Target, plasmid stabilization protein from Devosia: MPLKIKRLPLARADRLDIWLHIAADNISAADRLTDRLDEIVHRLSEFPEAGPSRPELGAGIRLYPVDNFLIFYRVAGDAIEIVRILHAARDITPDLLSD

Starting antibody Fv, with heavy and light chains each numbered sequentially: VH: EVKLVESEGGLVQPGSSMKFSCTASGFDFELFMMAWVRQVPGKGLEWVANIFVLGDPKDYLDSLKSRFIISRDNAKNILYLQMSSLKSEDTATYYCARQDLSRGMEYWGQGTTLTVSS VL: DIVMTQSQKFMSTSVGDRVSVTCKASQNIDYFVAWYQQKPGQSPKALIYSASYRLSGVPDRFTGSGSGTDFTLTINNVQSEDLAYFCQQYYNLRSTFGGGTKLEIK

A model of the two together, with the target as the first chain:
């Protein structure tokens, strides 16, 4: 049974920022990437163990790669919480994943 | 530039054991689920096993789970398939593939052939 | 396990034709279907994911359609190297394949 999906405020902002950045050059590519991000979030609600653990970034934190981006998430009760969506080349620290 | 390279195949007798490896390069191996798929000559593709990023969970085709073991070494970027009590029906080309939740199996190795014959 | 059925094992066609390769799932798998091309002696090459989206570098003469249980790969302008096509479900992680459809080019 899939977990409930809870997108934290920063993850929602990240998704918009990604779309805006790419859409400046190619709207169709921006739509396709954000559709794929949404699809992966859904799949992670069904298969939450698919991404590796990163406990050094926060308790219960896992990530899943999508193109040049990383979806950071954790399981909280009966929900999957999408914490951040960040570019893979970015220097990822625990501060970036704090609420 | 994603590259998956299976170890050399071989000819073995029934009842033998064999271990295939698949060396990955061009991507962060530790971030991805992996799978083995086989193809009997002249036949279709048959999913064999998959393994999650930390080495567990694992899953197998039901008929193979008592004889086949999938494993991974994330430090070396290597996927393994240990096969025991081999039978003539295990004769096939074995492929490693990178498994993705949204795209299936976009990247495949070149394949390695196992022949089990008396 | 989810059974993927490609009812046509062989299809006769000619260079330049349009052909449709079909695949039927034993249960609703939404759109979690991939299509692969395989040439003799080579590994499968991914063409389509999510039933209808082409992978990078795949010509637009390949199109995918369908959802639920019925899926189609349409090949426009068939070429002499178009050989075998497989569907795959990845609705679950036991990613089963169809039996394949081989094009016989006249």
């Amino acid at each position: 049974m899939p977990l409930k999906i809870k997108r934290l405020p920063l993850a929602r902002a990240d998704r918009l920022d990604i779309w805006l950045h790419i859409a400046a050059d190619n709207i169709s590519a921006a739509d396709r990437l954000t559709d794929r991000l949404d699809e992966i979030v859904h799949r992670l609600s069904e298969f939450p163990e698919a991404g590796p653990s990163r406990p050094e970034l926060g308790a219960g934190i896992r990530l899943y790669p999508v193109d040049n981006f990383l979806i950071f998430y954790r399981v909280a009760g009966d929900a999957i919480e999408i914490v951040r969506i960040l570019h893979a080349a970015r220097d990822i620290t625990p501060d970036l994943l704090s609420d | 530039e994603v590259k998956l390279v299976e170890s050399e195949g071989g000819l073995v007798q029934p009842g033998s054991s064999m271990k295939f490896s698949c060396t990955a390069s061009g991507f962060d191996f530790e971030l991805f689920m992996m799978a083995w798929v086989r193809q009997v000559p002249g036949k279709g593709l048959e999913w064999v096993a998959n393994i999650f990023v930390l080495g567990d969970p694992k899953d197998y085709l039901d008929s193979l789970k008592s004889r086949f073991i999938i494993s991974r070494d994330n430090a070396k970027n290597i996927l393994y398939l240990q096969m025991s009590s081999l039978k003539s029906e295990d004769t096939a080309t074995y492929y490693c593939a990178r498994q993705d939740l949204s795209r299936g199996m976009e990247y495949w190795g070149q394949g390695t052939t196992l022949t089990v014959s008396s | 396990d989810i059974v993927m059925t490609q009812s046509q094992k062989f299809m006769s066609t000619s260079v330049g034709d349009r052909v449709s390769v079909t695949c039927k799932a034993s249960q609703n798998i939404d759109y979690f279907v991939a299509w692969y091309q395989q040439k003799p002696g080579q590994s499968p090459k991914a063409l389509i994911y999510s039933a209808s989206y082409r992978l990078s570098g795949v010509p637009d003469r390949f199109t995918g359609s369908g959802s639920g249980t019925d899926f189609t790969l349409t090949i426009n302008n068939v070429q002499s190297e178009d050989l075998a096509y497989f569907c795959q479900q990845y609705y679950n992680l036991r990613s089963t394949f169809g039996g394949g459809t081989k094009l016989e080019i006249k």

All structures and outcomes here came from computational prediction, and none was measured experimentally.

## Candidate 1

Predicted affinity for the heavy F52G + L101I variant fell sharply from that of the starting design, which remained the parent. In CDR-H2, heavy F52 had rested against target E49 and A50. In CDR-H3, heavy L101 had nestled among target R43, L44, F47, A50 and Y64, with backbone hydrogen bonds to R43 and Y64. The variant could not be placed reliably, and either the missing ring or the reshaped side chain could have been responsible.

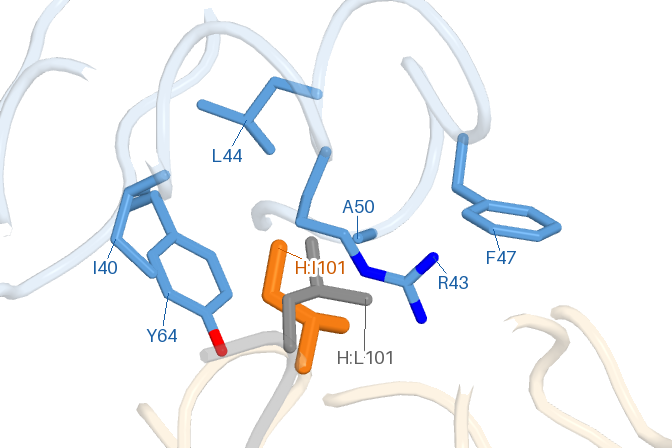
Heavy L101I near target R43, L44, F47 and Y64, with the old side chain gray, the new one orange and target residues blue. Here and below, any dashes link polar atoms that lie close in one sampled model; the discussion ignores those that don't recur across predictions.

## Candidate 2

Modelled engagement of the target by the heavy R103L + light Y31K variant intensified greatly, and it became the parent. Heavy R103 had pressed against target R36, putting two positive charges together. Leucine kept the contact and presumably relieved the repulsion. In CDR-L1, light K31 lost the tyrosine's hydrogen bond and packing with target E39, and found no lasting partner. The two contributions could not be separated.

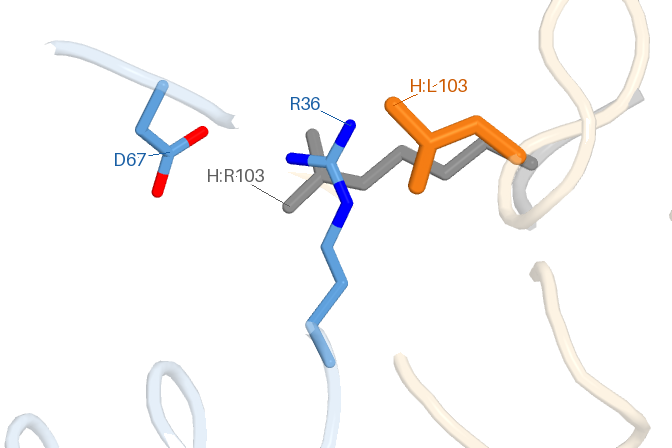
Heavy R103L with target R36 and D67.

## Candidate 3

The heavy D28E variant was about equal to the parent in predicted binding and was not kept. Neither acidic side chain at this CDR-H1 position held a contact with the target, so the extra methylene probably had little to affect.

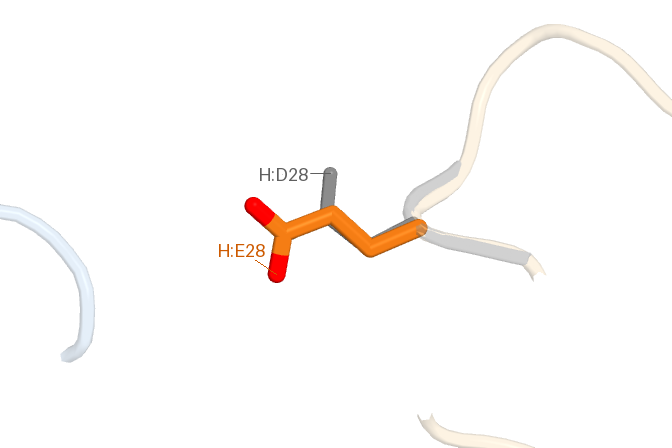
Heavy D28E, with no target residue close enough to draw.

## Candidate 4

The binder with heavy F32N + light L93I was expected to bind far less avidly than the parent and was dropped. Heavy F32 in CDR-H1 had covered target P65, and light L93 in CDR-L3 had leaned on target F47. No dependable complex emerged. Both were nonpolar contacts, which a small amide or a differently branched side chain might have spoiled.

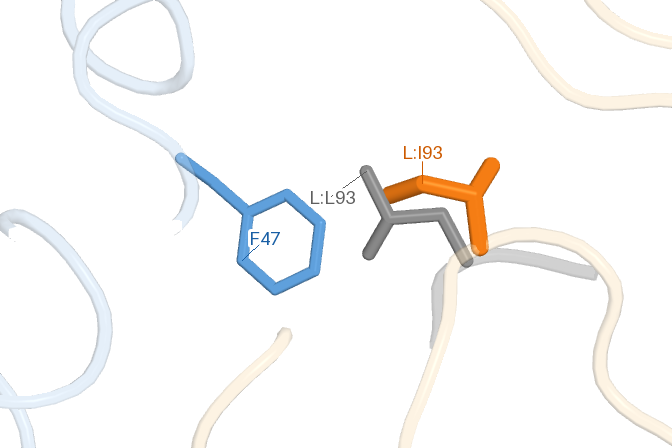
Light L93I beside target F47, with the variant overlaid on the parent's pose.

## Candidate 5

Heavy L103N seemed, in the model, to diminish affinity greatly, so leucine stayed. Asparagine only grazed target R36, and neighboring heavy S102 lost its packing against target E39. Removing the positive charge was apparently not enough here: a nonpolar side chain seemed better suited to lying along the arginine.

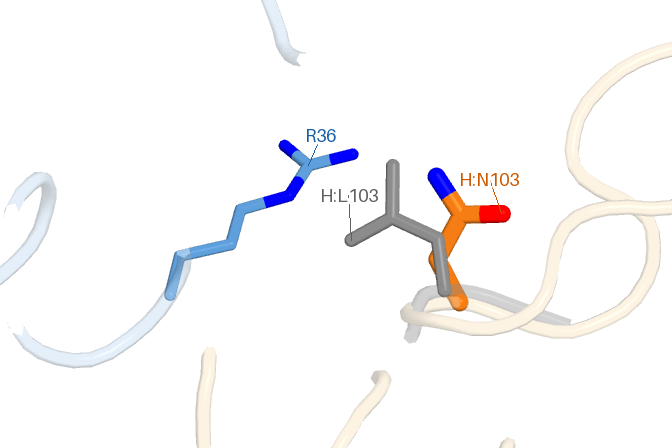
Heavy L103N beside target R36.

## Candidate 6

Predicted affinity for the heavy L101A + light F32I variant dropped steeply, and the parent was retained. Alanine removed most of the side chain that had filled the hollow around target L44, F47 and Y64. Isoleucine removed the CDR-L1 ring that had lain across target E39 and R43. The binder's position became uncertain, plausibly through lost packing at one or both sites.

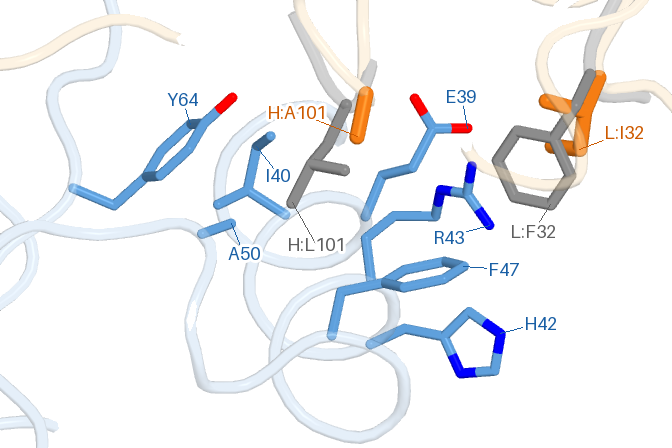
Heavy L101A + light F32I near target E39, R43, F47 and Y64, overlaid on the parent's pose.

## Candidate 7

Computed engagement by the heavy P57F + light K31Y variant waned markedly, and it was set aside. Heavy P57 in CDR-H2 had only brushed target E49, whereas phenylalanine met target P65 in a shifted binding pose. The restored light Y31 did not recover its contacts with target E39. The new aromatic contact may have come at the expense of the overall fit, though neither replacement was tested alone.

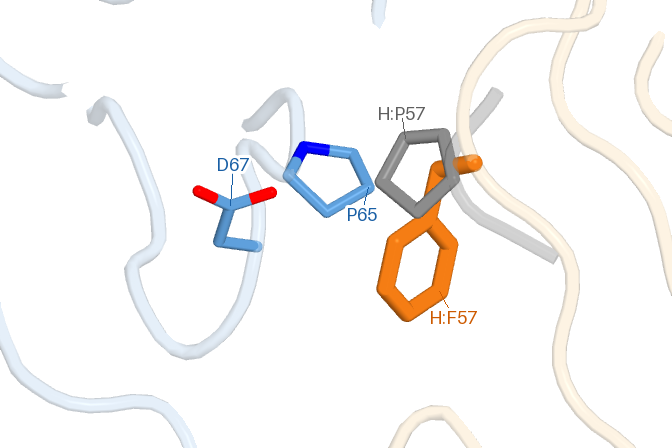
Heavy P57F near target P65 and D67, with the parent overlaid on the new pose.

## Candidate 8

The light L93F variant was a weaker predicted binder than the parent and was not adopted. Phenylalanine still touched target F47. Elsewhere, heavy S102 moved its hydrogen bond from target R36 to E39 and stopped packing against E39. The larger ring may have nudged CDR-H3 indirectly, without gaining a partner of its own.

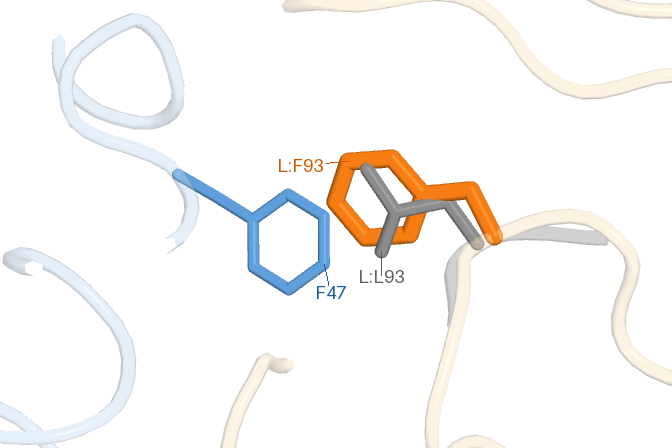
Light L93F beside target F47.

## Candidate 9

The binder with heavy S102W was predicted to hold the target much less avidly than the parent and was discarded. Serine had sat against a target helix, hydrogen bonding to R36 and touching E39 and I40. Tryptophan gave no credible arrangement, most likely because its large, rigid ring did not fit there.

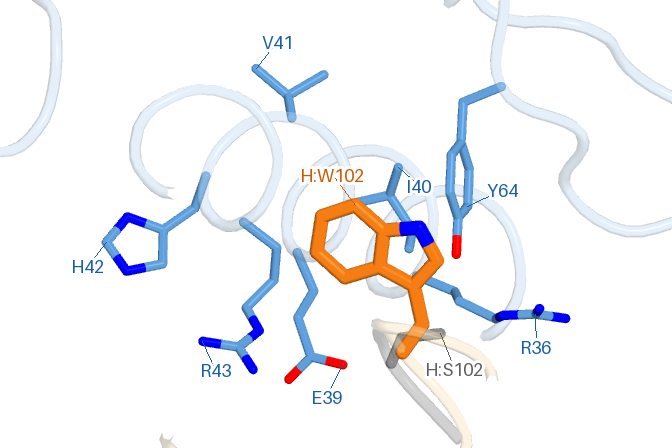
Heavy S102W near target R36, E39, I40 and R43, overlaid on the parent's pose.

## Candidate 10

Light S50R + L93F appeared to diminish computed affinity severely, leaving the parent in place. In CDR-L2, light S50 had hydrogen bonded to target E39. Arginine merely lay against E39, forming no salt bridge. Light F93 still met target F47, and heavy S102 traded its hydrogen bond to target R36 for simple packing. Since light L93F alone had cost less, the arginine probably added to the loss.

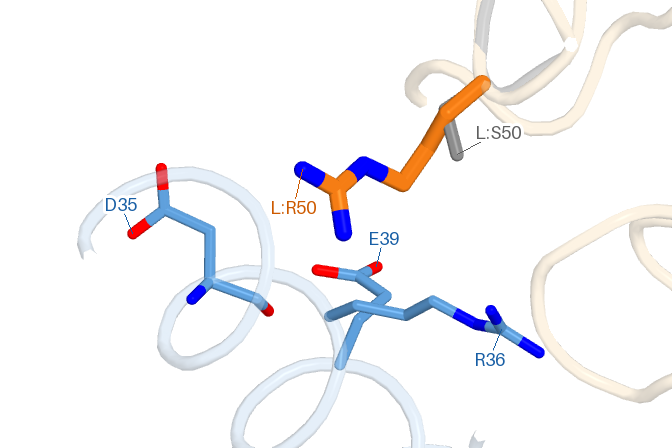
Light S50R near target D35, R36 and E39.

## Candidate 11

Predicted affinity for the light S95W variant went down substantially, and it was not carried forward. This CDR-L3 serine had no persistent target contact, yet the variant could not be positioned reliably. The contacts did not explain the result, although tryptophan might have disturbed the loop or the pairing of the chains.

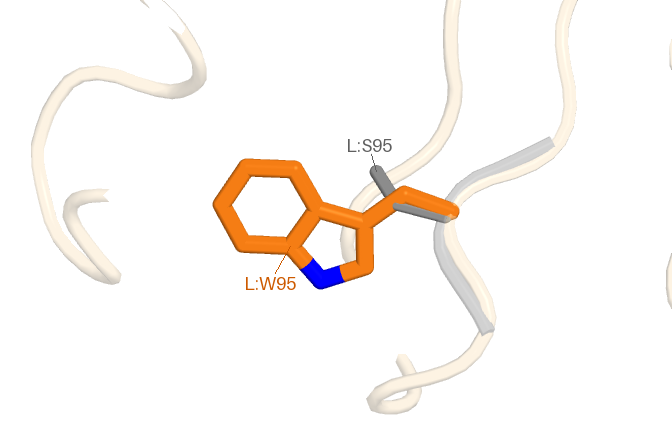
Light S95W overlaid on the parent's pose, with no target residue close enough to draw.

## Candidate 12

Modelled engagement by the heavy L54D variant intensified, making it the new parent. The CDR-H2 leucine had only skimmed target S53. Aspartate formed a salt bridge with target R62, and adjacent heavy V53 gained contact with target G51. The improvement probably came from putting a negative charge within reach of the arginine, where leucine had offered little.

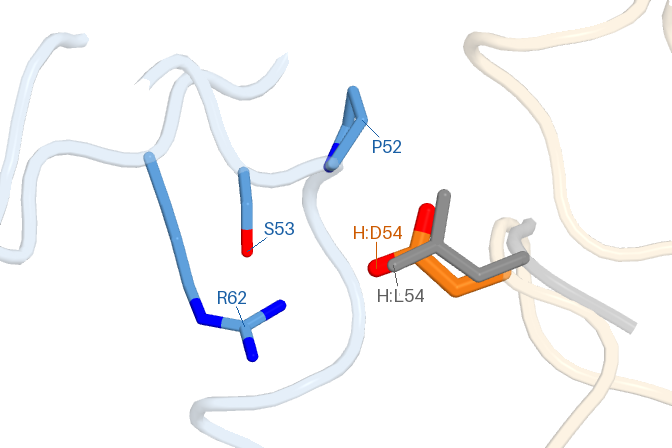
Heavy L54D with target P52, S53 and R62.

## Candidate 13

The heavy S102R variant was predicted to be a weaker binder than the parent, so serine stayed. Arginine reached target D67 for a salt bridge and packed against target R36, E39 and I40, but brought its positive charge close to R36. The serine's hydrogen bond vanished, as did the contacts of heavy D100 and L103 with target R36 and of light F32 with target E39. Crowding and repulsion seemed to outweigh the new ion pair.

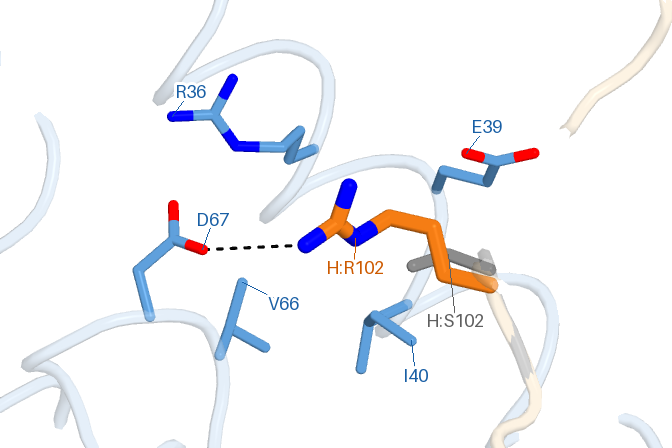
Heavy S102R among target R36, E39, I40 and D67.

## Candidate 14

The binder with heavy L101V + S102V was expected to bind about as avidly as the parent, which was kept. Heavy V101 preserved the backbone hydrogen bonds and packing with target R43 and Y64, and touched I40 in place of L44, F47 and A50. Heavy V102 packed against target R36, E39 and I40. Target R36 lost both the serine's hydrogen bond and its salt bridge to heavy D100. New nonpolar contacts may have offset these losses, suggesting that neither polar link was indispensable.

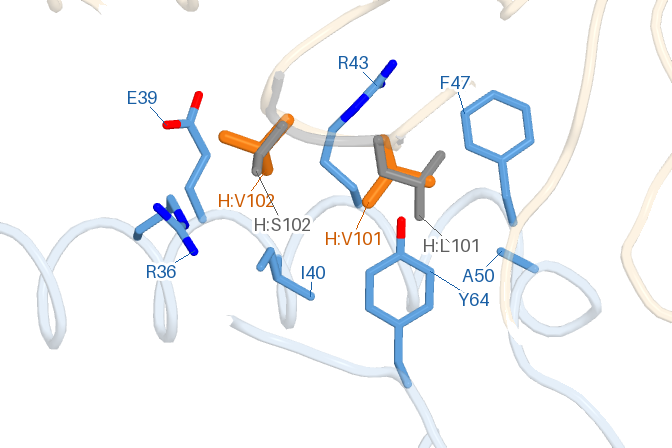
Heavy L101V + S102V with target R36, E39, I40, R43 and Y64.

## Candidate 15

Light F32Y seemed to leave predicted affinity essentially intact and was not retained. Tyrosine lay across target E39 and R43 as phenylalanine had. Its hydroxyl gained no hydrogen bond, so the shared ring was probably what mattered.

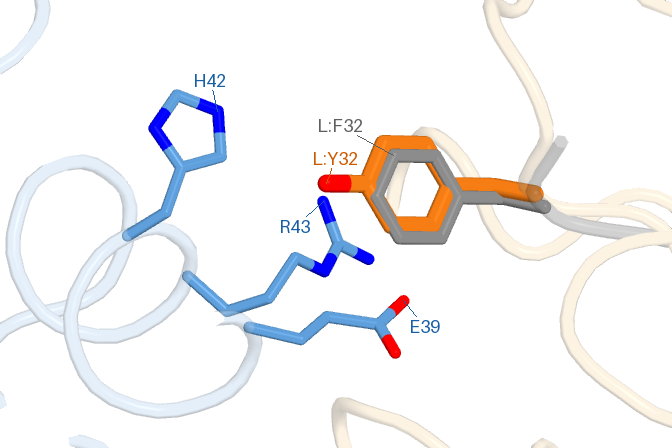
Light F32Y with target E39, H42 and R43.

## Candidate 16

Predicted affinity for the heavy V53P variant went up, and it replaced the parent. Proline kept the valine's contacts with target A50 and P52 but lost G51. Next door, heavy D54 gained packing against target P52 and hydrogen bonds to the side chain and backbone of target S53. Proline restricts backbone motion and may have held CDR-H2 in a shape that presented the aspartate better.

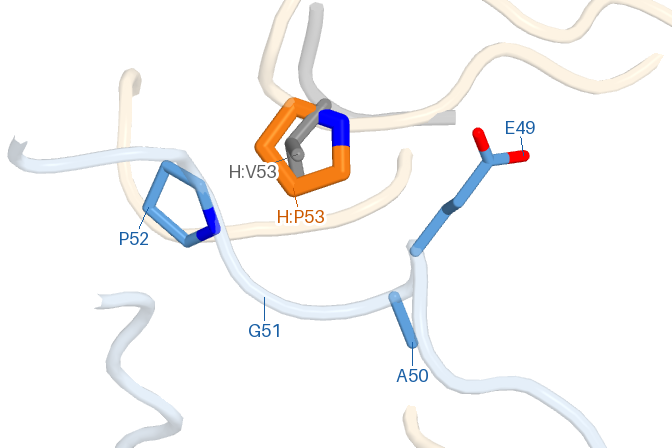
Heavy V53P with target E49, A50, G51 and P52.

## What the predictions favored

The best design carried heavy V53P + L54D + R103L and light Y31K. It had a confidently modelled interface and far stronger predicted binding than the starting design.

Final sequence: VH: EVKLVESEGGLVQPGSSMKFSCTASGFDFELFMMAWVRQVPGKGLEWVANIFPDGDPKDYLDSLKSRFIISRDNAKNILYLQMSSLKSEDTATYYCARQDLSLGMEYWGQGTTLTVSS VL: DIVMTQSQKFMSTSVGDRVSVTCKASQNIDKFVAWYQQKPGQSPKALIYSASYRLSGVPDRFTGSGSGTDFTLTINNVQSEDLAYFCQQYYNLRSTFGGGTKLEIK

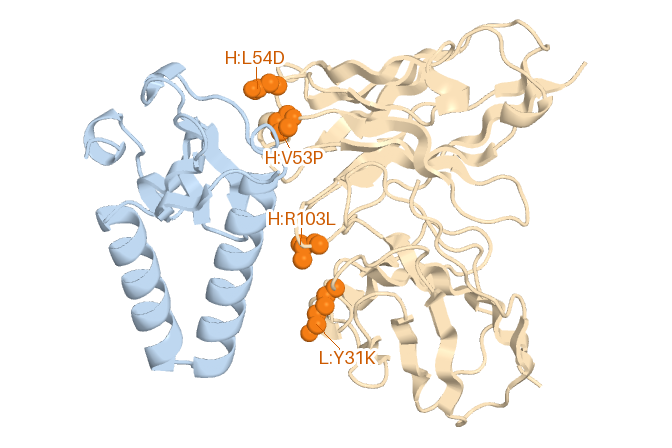
The final complex, with the target pale blue, the binder pale orange and side chains that differ from the start as orange spheres.

At the center, the predictions favored an aliphatic side chain at heavy 101, with backbone hydrogen bonds to target R43 and Y64. Leucine served, as did valine alongside heavy V102. Heavy 102 suited a small residue, and heavy 103 suited leucine against target R36, which also paired with heavy D100. At the target's P52, S53 and R62 patch, the favored combination was proline at heavy 53 and aspartate at heavy 54.

Around these, the best design kept aromatic rings at heavy 32, heavy 52 and light 32, although each was removed only in a paired replacement. It also kept leucine at light 93 against target F47 and serine at light 50 for target E39. The salt bridge from heavy E30 to target R54 and the backbone bonds from light Y90 and Y91 to target R43 persisted but went untested.

The predictions argued against positive charge beside target R36, asparagine at heavy 103, and added bulk at heavy 102, light 93, light 95 and probably light 50. New contacts appeared most useful when they left the surrounding ones in place.